# A minibinder against precorrin-2 dehydrogenase

The target, precorrin-2 dehydrogenase from Bacteroidia: MANQNFLPIAIDIANQKILIVGGGQSAYSKLKILQRHNAEVEILAIDVCDEIKNSGVKYMQAPYHKSYLKDYLMLYSCSNNAELDRQIEKDCREEKVLVNIHDKPSRCQFVSPAIYRHGNISVAVSSNGENVYESIRIRNLIKDKLQLED

The starting minibinder: HKKRTITVTPRAHVKKDKNDVIYIEGKVSEKGVDIDIDLIYSGGKPKVKVKSKASKKITKQVVQAVIDYAEDIANMDGFKDGETAEQEIKVKV

Folding the sequences together gives this model.
Amino acid sequence: MANQNFLPIAIDIANQKILIVGGGQSAYSKLKILQRHNAEVEILAIDVCDEIKNSGVKYMQAPYHKSYLKDYLMLYSCSNNAELDRQIEKDCREEKVLVNIHDKPSRCQFVSPAIYRHGNISVAVSSNGENVYESIRIRNLIKDKLQLED
Amino acid sequence: HKKRTITVTPRAHVKKDKNDVIYIEGKVSEKGVDIDIDLIYSGGKPKVKVKSKASKKITKQVVQAVIDYAEDIANMDGFKDGETAEQEIKVKV
Repeated sequence: MANQNFLPIAIDIANQKILIVGGGQSAYSKLKILQRHNAEVEILAIDVCDEIKNSGVKYMQAPYHKSYLKDYLMLYSCSNNAELDRQIEKDCREEKVLVNIHDKPSRCQFVSPAIYRHGNISVAVSSNGENVYESIRIRNLIKDKLQLED
Repeated sequence: HKKRTITVTPRAHVKKDKNDVIYIEGKVSEKGVDIDIDLIYSGGKPKVKVKSKASKKITKQVVQAVIDYAEDIANMDGFKDGETAEQEIKVKV
């Protein structure tokens, strides 16, 4: 792993849009997680799978272009296309859009933590993008100790 | 009425080909609860086989915990092809 240092923060997503570039299974999986957190998400892809089409999310069937970035707070690339991902990463950094390249932590400005939410409380566990399973284990330990059910 | 905590120990195996696929074997063998779960998770969709000697309610809760574990792995950044993982997950029933 590169010498990255991920600062845990909470970002206000109210009245902000999040872009997913990609229309396959990985994009759909990410869409479901973001919608669980009440994020406003839009999809941009050349090909969009049936699950996304049937989800009711706004999607645009078009190739990626830098001009799409100006209206989004954050971008997840789920394109599975290394050359496209390099372009997206470069463009997002230039345009000041937070970028996550799915499953490539060394190319991410932010990573997905293991999340537990109850009411207004959010617990997020991250291992600096280095240990997925330990992050999940620790989040579960915290959840088990807290036992918040109401 | 008393709540019971059941421990399932999923063993996950990740295969990153053209599709990210997570295979999980989950087992519970506790007093009055015997559940075997085979899960294939791909593209946000679980495909589950379950053998259970527990109530439908308990079985559903345990199956959901295993599905949630697969979803956690799929959503995180940095899991690698061929990785295996095992951990205990507590389910309050």

The site on the target included a helical stretch carrying Lys30, Ile33 and Arg36, another carrying Tyr133, Ile136 and Arg139, and a largely polar patch around Asn100, Asp103 and Ser112. The binder lay across these with its first helix and the loop after it.

All structures and binding effects here were computed rather than measured, and they may be mistaken. Each variant was compared with the reference, the best design up to that point. Mutations always refer to the binder.

## Loops and flanking contacts

The first variant, Asp20Gln with Gln87Phe, ranked lower than the starting design. In one binder loop, Gln20 removed a negative charge near the target's Asp103. In another, Phe87 extended a contact with target Arg137 to Tyr133 and Ile136. Both looked chemically reasonable, but the binder's Glu71 and Ile73 lost packing contacts, so the helix may have been seated less well.

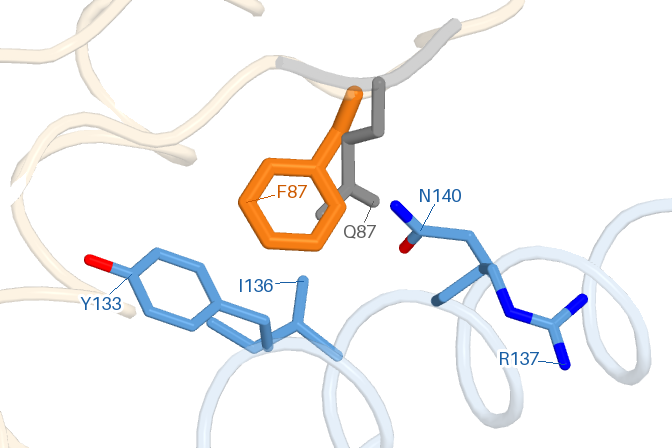
Gln87Phe beside target Tyr133, Ile136 and Arg137, with the old side chain gray, the new one orange and target residues blue. Throughout, dashed lines are the polar contacts of just the one model drawn; the description keeps to bonds found in a majority of the models.

With Asp77Gln and Lys90Tyr, predicted binding was weaker. Asp77, in the loop after the helix, had hydrogen-bonded to target Asn100 and Ser112. The longer glutamine kept only Asn100, and the neighboring binder backbone let go of target Asp103. Tyr90, on a strand, added contact with target Leu141, but the pair was set aside.

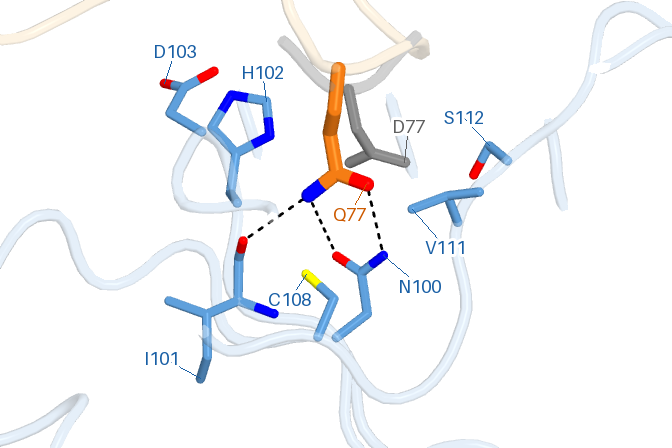
Asp77Gln near target Asn100, Asp103 and Ser112.

Glu71Asp together with Glu83Tyr ranked far lower. The shorter acid on the helix formed salt bridges with target Lys32 and Arg36 but no longer lay against Ile33. On a strand, Tyr83 still touched target Tyr133, without the glutamate's hydrogen bond. Either loss could have mattered, and the extra salt bridge did not rescue the variant.

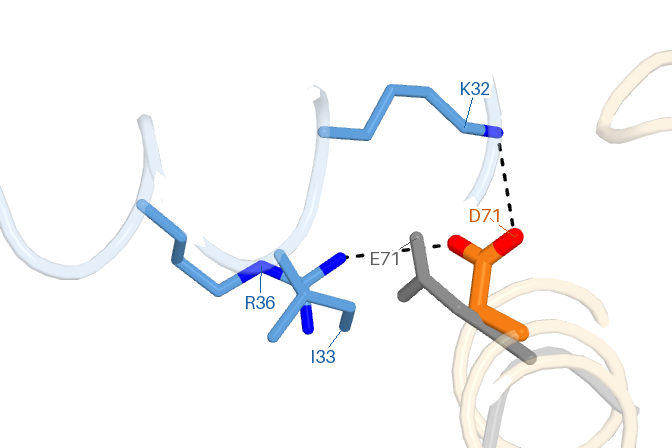
Glu71Asp facing target Lys32, Ile33 and Arg36.

## The first helix

Ala74Ser and Asn75Asp made computed binding go up. At the end of the helix, an alanine that had only grazed target Ser29 became a serine that hydrogen-bonded to it. Asp75 turned a hydrogen bond with target Lys30 into a salt bridge, and its backbone reached target Ser112. Nearby, the binder's Tyr41, Gly43 and Gly44 gained hydrogen bonds to target Ser29, Lys32 and Gln25, respectively. A better polar fit was the likely reason, though neither mutation could be credited alone. This became the reference.

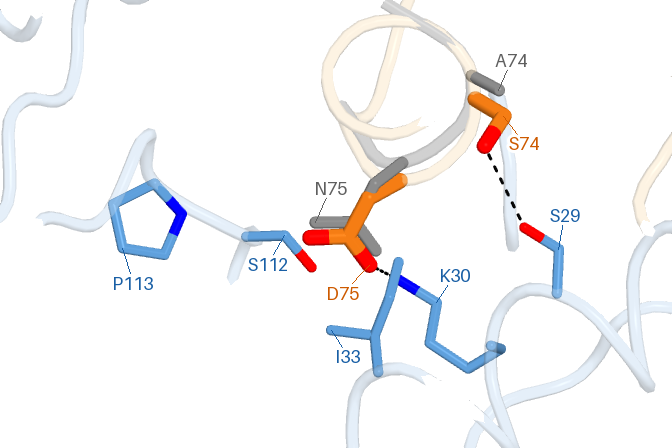
Ala74Ser and Asn75Asp beside target Ser29, Lys30 and Ser112.

Asp72Ile, on its own, was strongly disfavored by the calculation. This helix aspartate had rested against target Ile136 while forming a salt bridge with Arg139. Isoleucine touched both but could not pair with the charge, and the hydrogen bonds from binder residues 41, 43 and 44 disappeared too. The salt bridge probably helped hold the binder in position.

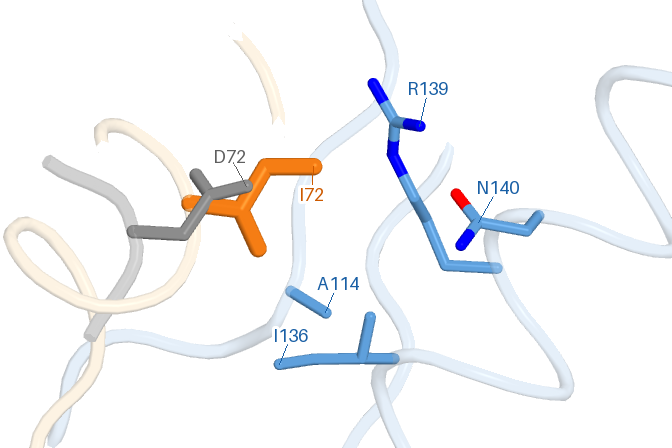
Asp72Ile next to target Ile136 and Arg139.

Combining Tyr69Met with Asp72Ile gave weaker predicted binding than the reference. Met69, also on the helix, hardly reached target Ile136, which the tyrosine had covered. Ile72 added contact with target Ala114 but again lacked the salt bridge. The contacts did not explain why the drop was smaller than with Asp72Ile alone.

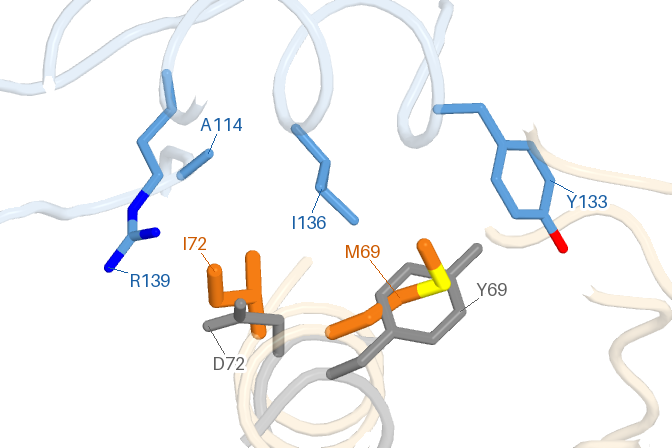
Tyr69Met and Asp72Ile near target Ala114, Ile136 and Arg139.

## Loops and strands around the helix

Glu30Gln with Asp77Asn left the ranking about the same. Binder position 30, on a strand, stayed clear of the target. Asn77 kept the hydrogen bond to target Asn100 and exchanged the backbone of Ser112 for that of Ile101 and His102. A short polar side chain seemed to serve here even without a charge. The reference stood.

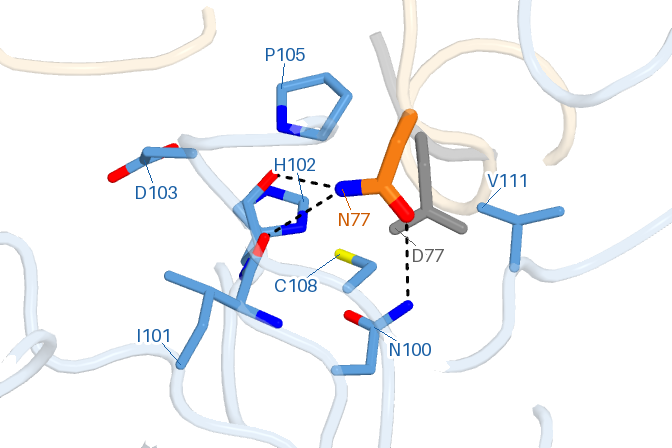
Asp77Asn among target Asn100, Ile101 and His102.

Ser42Asn made no real difference to computed binding. The loop serine had only brushed target Gln25 and Ser26. Asparagine settled against Gln25 without adding a hydrogen bond, and it was not kept.

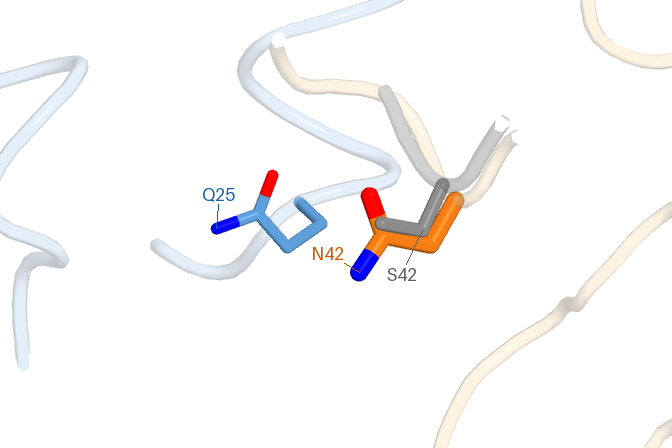
Ser42Asn beside target Gln25.

The pair Val14Phe and Gly43Asn ranked far below the reference. On a strand, Phe14 lost even the valine's faint contact with target Tyr133. Asn43 touched target Gln25 but gave up the glycine's backbone hydrogen bond to Lys32, and the binder's Tyr41, Gly44 and Ser74 lost theirs as well. Glycine may have allowed a loop shape or close approach that a side chain hindered.

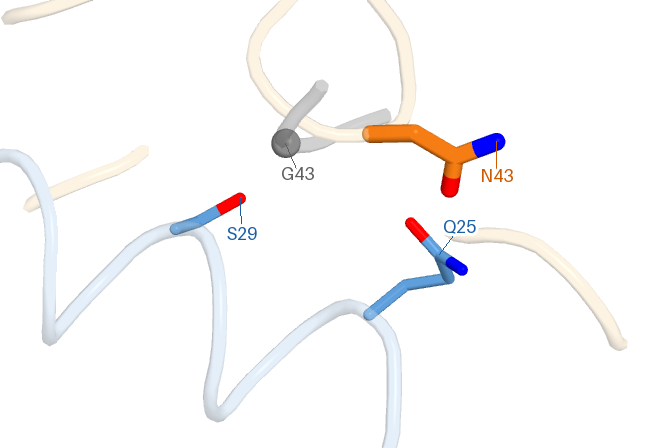
Gly43Asn near target Gln25 and Ser29.

After Thr84Ser and Lys90Thr, predicted binding was essentially unchanged. Strand position 84 made no lasting contact with either side chain. Thr90 hydrogen-bonded to target Asp144, which the lysine had simply leaned against. That peripheral bond brought no evident gain, and neither mutation was retained.

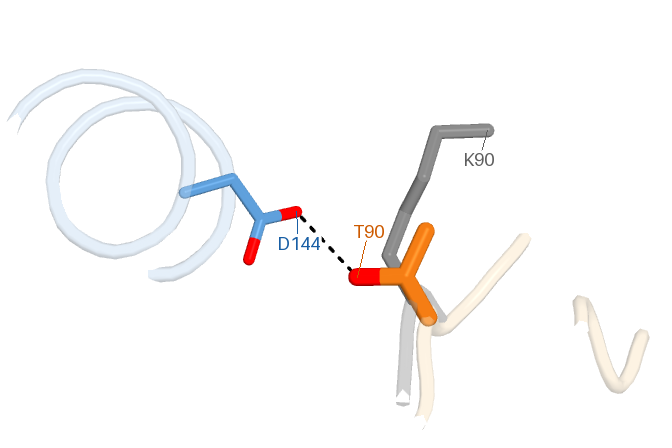
Lys90Thr opposite target Asp144.

## Where the helix meets the loop

Val28Ala with Asp75Asn ranked level with the reference. Strand position 28 lay away from the interface. Restoring Asn75 replaced the salt bridge to target Lys30 with a hydrogen bond, while the binder's Glu71 gained a salt bridge to target Lys32. The charge at position 75 therefore appeared dispensable in this setting.

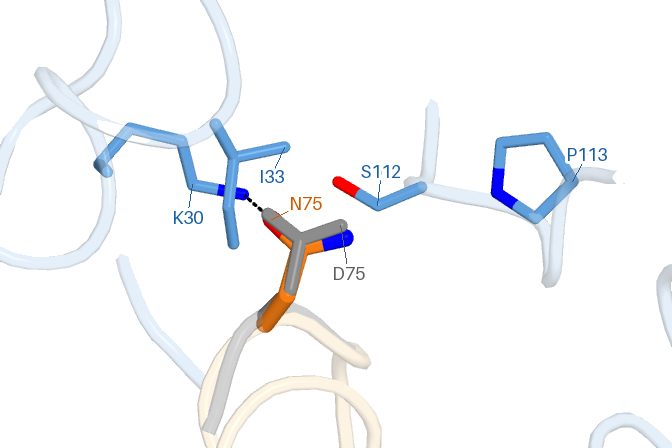
Asp75Asn beside target Lys30, Ile33 and Ser112.

Asp17Leu with Asp75Asn also left computed binding about where it was. Leu17, in a loop, lost a backbone hydrogen bond to target Asn80. Asn75 lacked the salt bridge but kept its backbone bonds to target Lys30 and Ser112 and its contact with Ile33. Those may have mattered more than the charge. The reference retained Asp75.

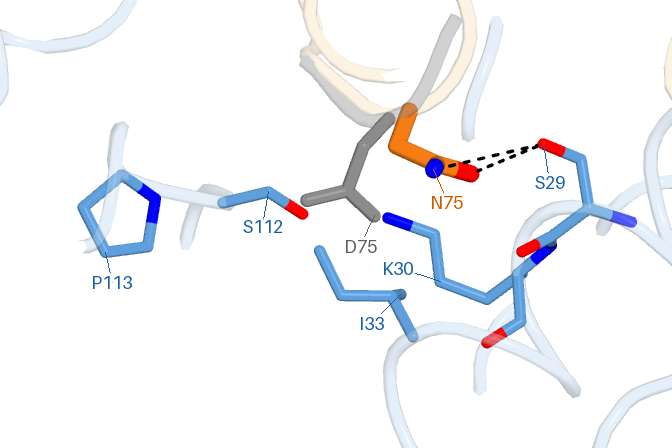
Asp75Asn near target Ser29, Lys30 and Ser112.

The calculation disfavored Ile73Leu with Ile89Val. On the helix, Leu73 touched target Ile136 as well as Tyr133, while on a strand Val89 withdrew from a marginal contact with target Asn140. The binder's Met76 lost contact with target Ser135. These small shifts did not clearly account for the result.

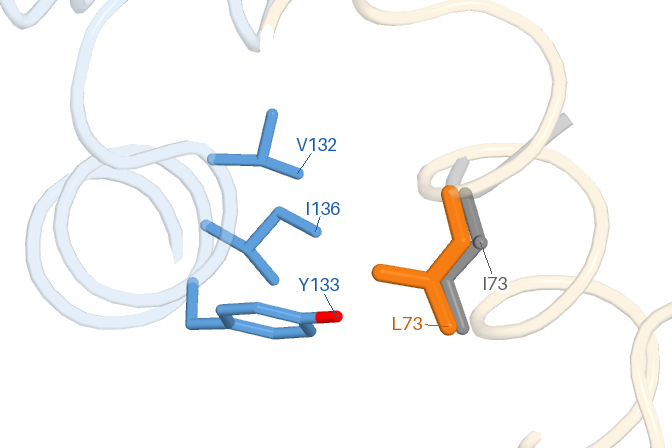
Ile73Leu against target Tyr133 and Ile136.

Asp77Leu by itself made predicted binding weaker. Leucine nestled against target Pro105, Cys108 and Val111, but it could not hydrogen-bond to Asn100 or the Ser112 backbone. Hydrophobic contact was apparently a poor substitute in a pocket offering polar partners.

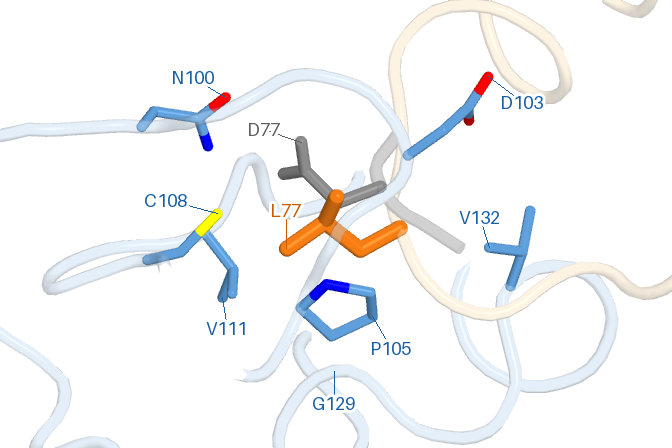
Asp77Leu among target Asn100, Pro105, Cys108 and Val111.

Making Asp75Asn and Asp77Asn together barely moved the ranking. Asn75 hydrogen-bonded to target Lys30, and Asn77 to target Asn100 and the backbone of His102 and Ser112. With both charges gone, size and hydrogen bonding looked like the main requirements. The binder's Ser74 also lost its bond to target Ser29, so that bond did not seem essential either. The reference stayed in place.

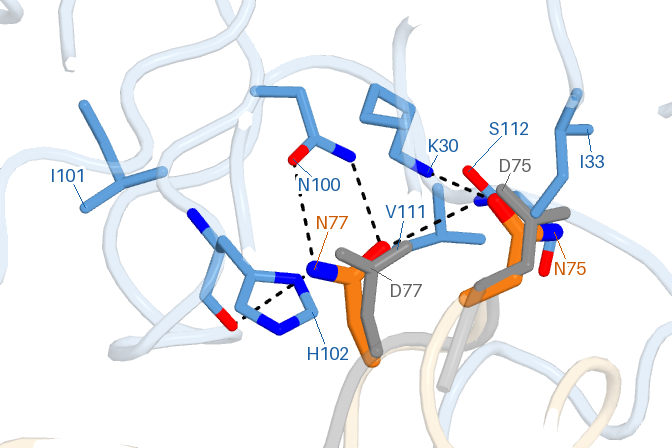
Asp75Asn and Asp77Asn with target Lys30, Asn100, His102 and Ser112.

## The contact loops

Gly43Val with Asp77Leu sent computed binding sharply down. Leu77 again lacked the aspartate's hydrogen bonds. Val43 touched target Gln25 but lost the backbone bond to Lys32, and the binder's Gly44, Ser74 and Asp75 each lost hydrogen bonding too. The drop exceeded that of Asp77Leu alone, which suggested a further cost from replacing the glycine.

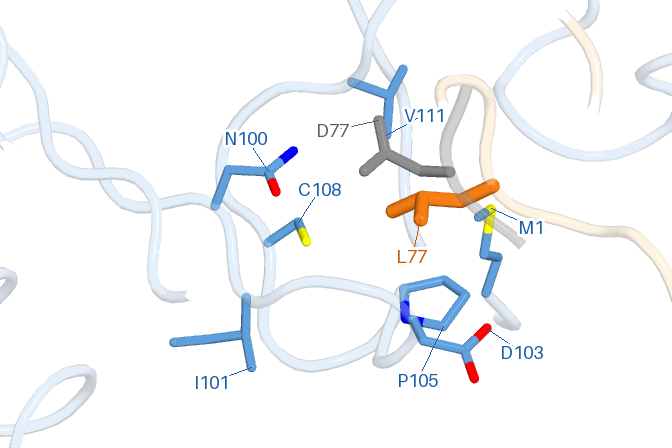
Asp77Leu near target Asn100, Pro105 and Cys108.

Lys16Ile and Gly43Ile together ranked lower. Ile16, in a loop, gave up the lysine's salt bridge to target Asp103. Ile43 met target Ser26, but the hydrogen bonds from binder residues 41, 43, 44 and 74 vanished, as they had with Asn43. That recurrence pointed toward the glycine, although it was never changed alone.

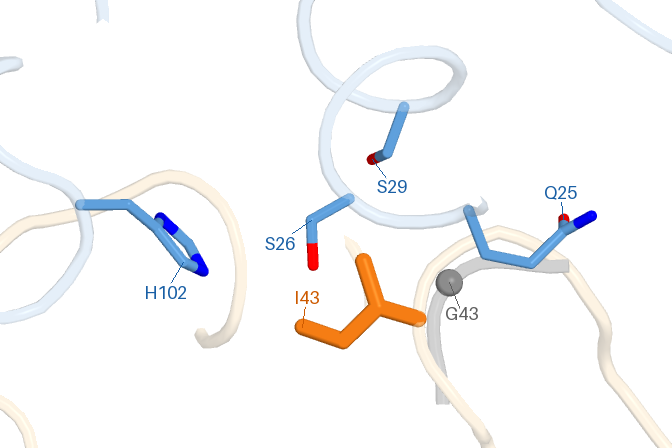
Gly43Ile near target Gln25, Ser26 and Ser29, with the old binder laid onto the new pose.

Phe79Val made predicted binding stronger. The loop phenylalanine had pressed against target Asp103, whereas valine only skimmed Val132 and Tyr133. The gains came nearby: the binder's Ser74 backbone hydrogen-bonded to target His102, and Asp77 added bonds to target His102 and Ser112. Removing a bulky ring beside a charged residue plausibly let the loop settle into the polar patch. This became the reference.

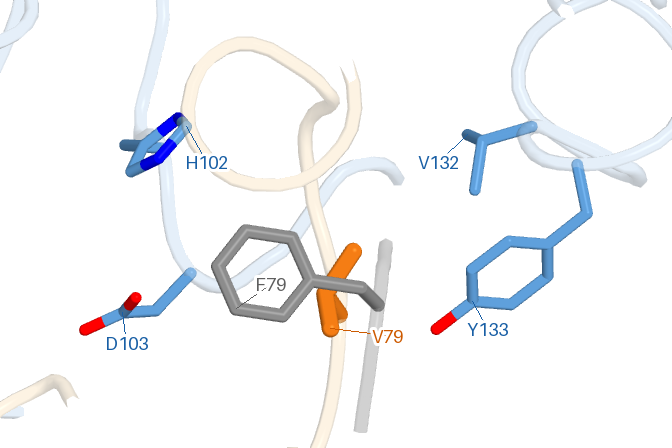
Phe79Val near target His102, Asp103, Val132 and Tyr133.

## The whole interface

The best design overall carried Ala74Ser, Asn75Asp and Phe79Val. It ranked far higher than the starting design, with a confidently predicted interface.

Its sequence: HKKRTITVTPRAHVKKDKNDVIYIEGKVSEKGVDIDIDLIYSGGKPKVKVKSKASKKITKQVVQAVIDYAEDISDMDGVKDGETAEQEIKVKV

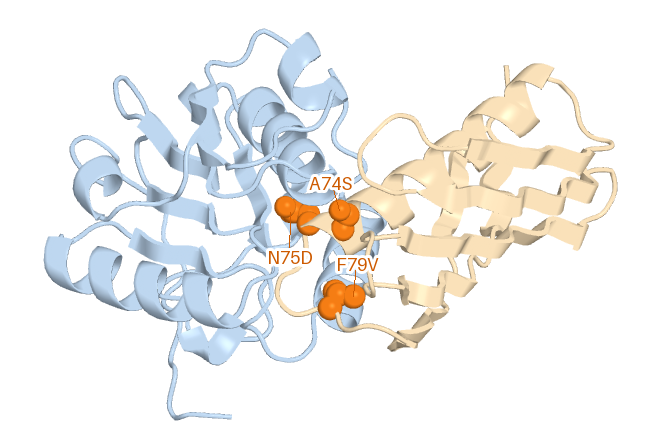
The final complex, with the target pale blue, the binder pale orange and side chains that differ from the start as orange spheres.

The predictions favored an interface carried by the binder's first helix and the following loop. Tyr69, Ile73 and Met76 covered the target's hydrophobic surface around Val132, Tyr133 and Ile136, although Met76 was never varied. Beside them, the calculation favored an acid at position 72 to meet target Arg139. Glu71, paired with target Arg36, and Glu83, bonded to target Tyr133, were best left in place, though they were only tested together.

The polar part of the site suited short hydrogen-bonding side chains: serine at binder position 74, and aspartate or asparagine at 75 and 77, facing target Lys30, Asn100 and Ser112. Valine was preferred to phenylalanine at 79. Glycine at 43 appeared to keep the binder's backbone within reach of target Gln25 and Lys32.

The predictions argued against leucine at 77, isoleucine at 72 and, less directly, glutamine at 77 or a larger residue at 43. Extra hydrophobic contact did not pay when it came at the expense of the polar bonds at the center of this site.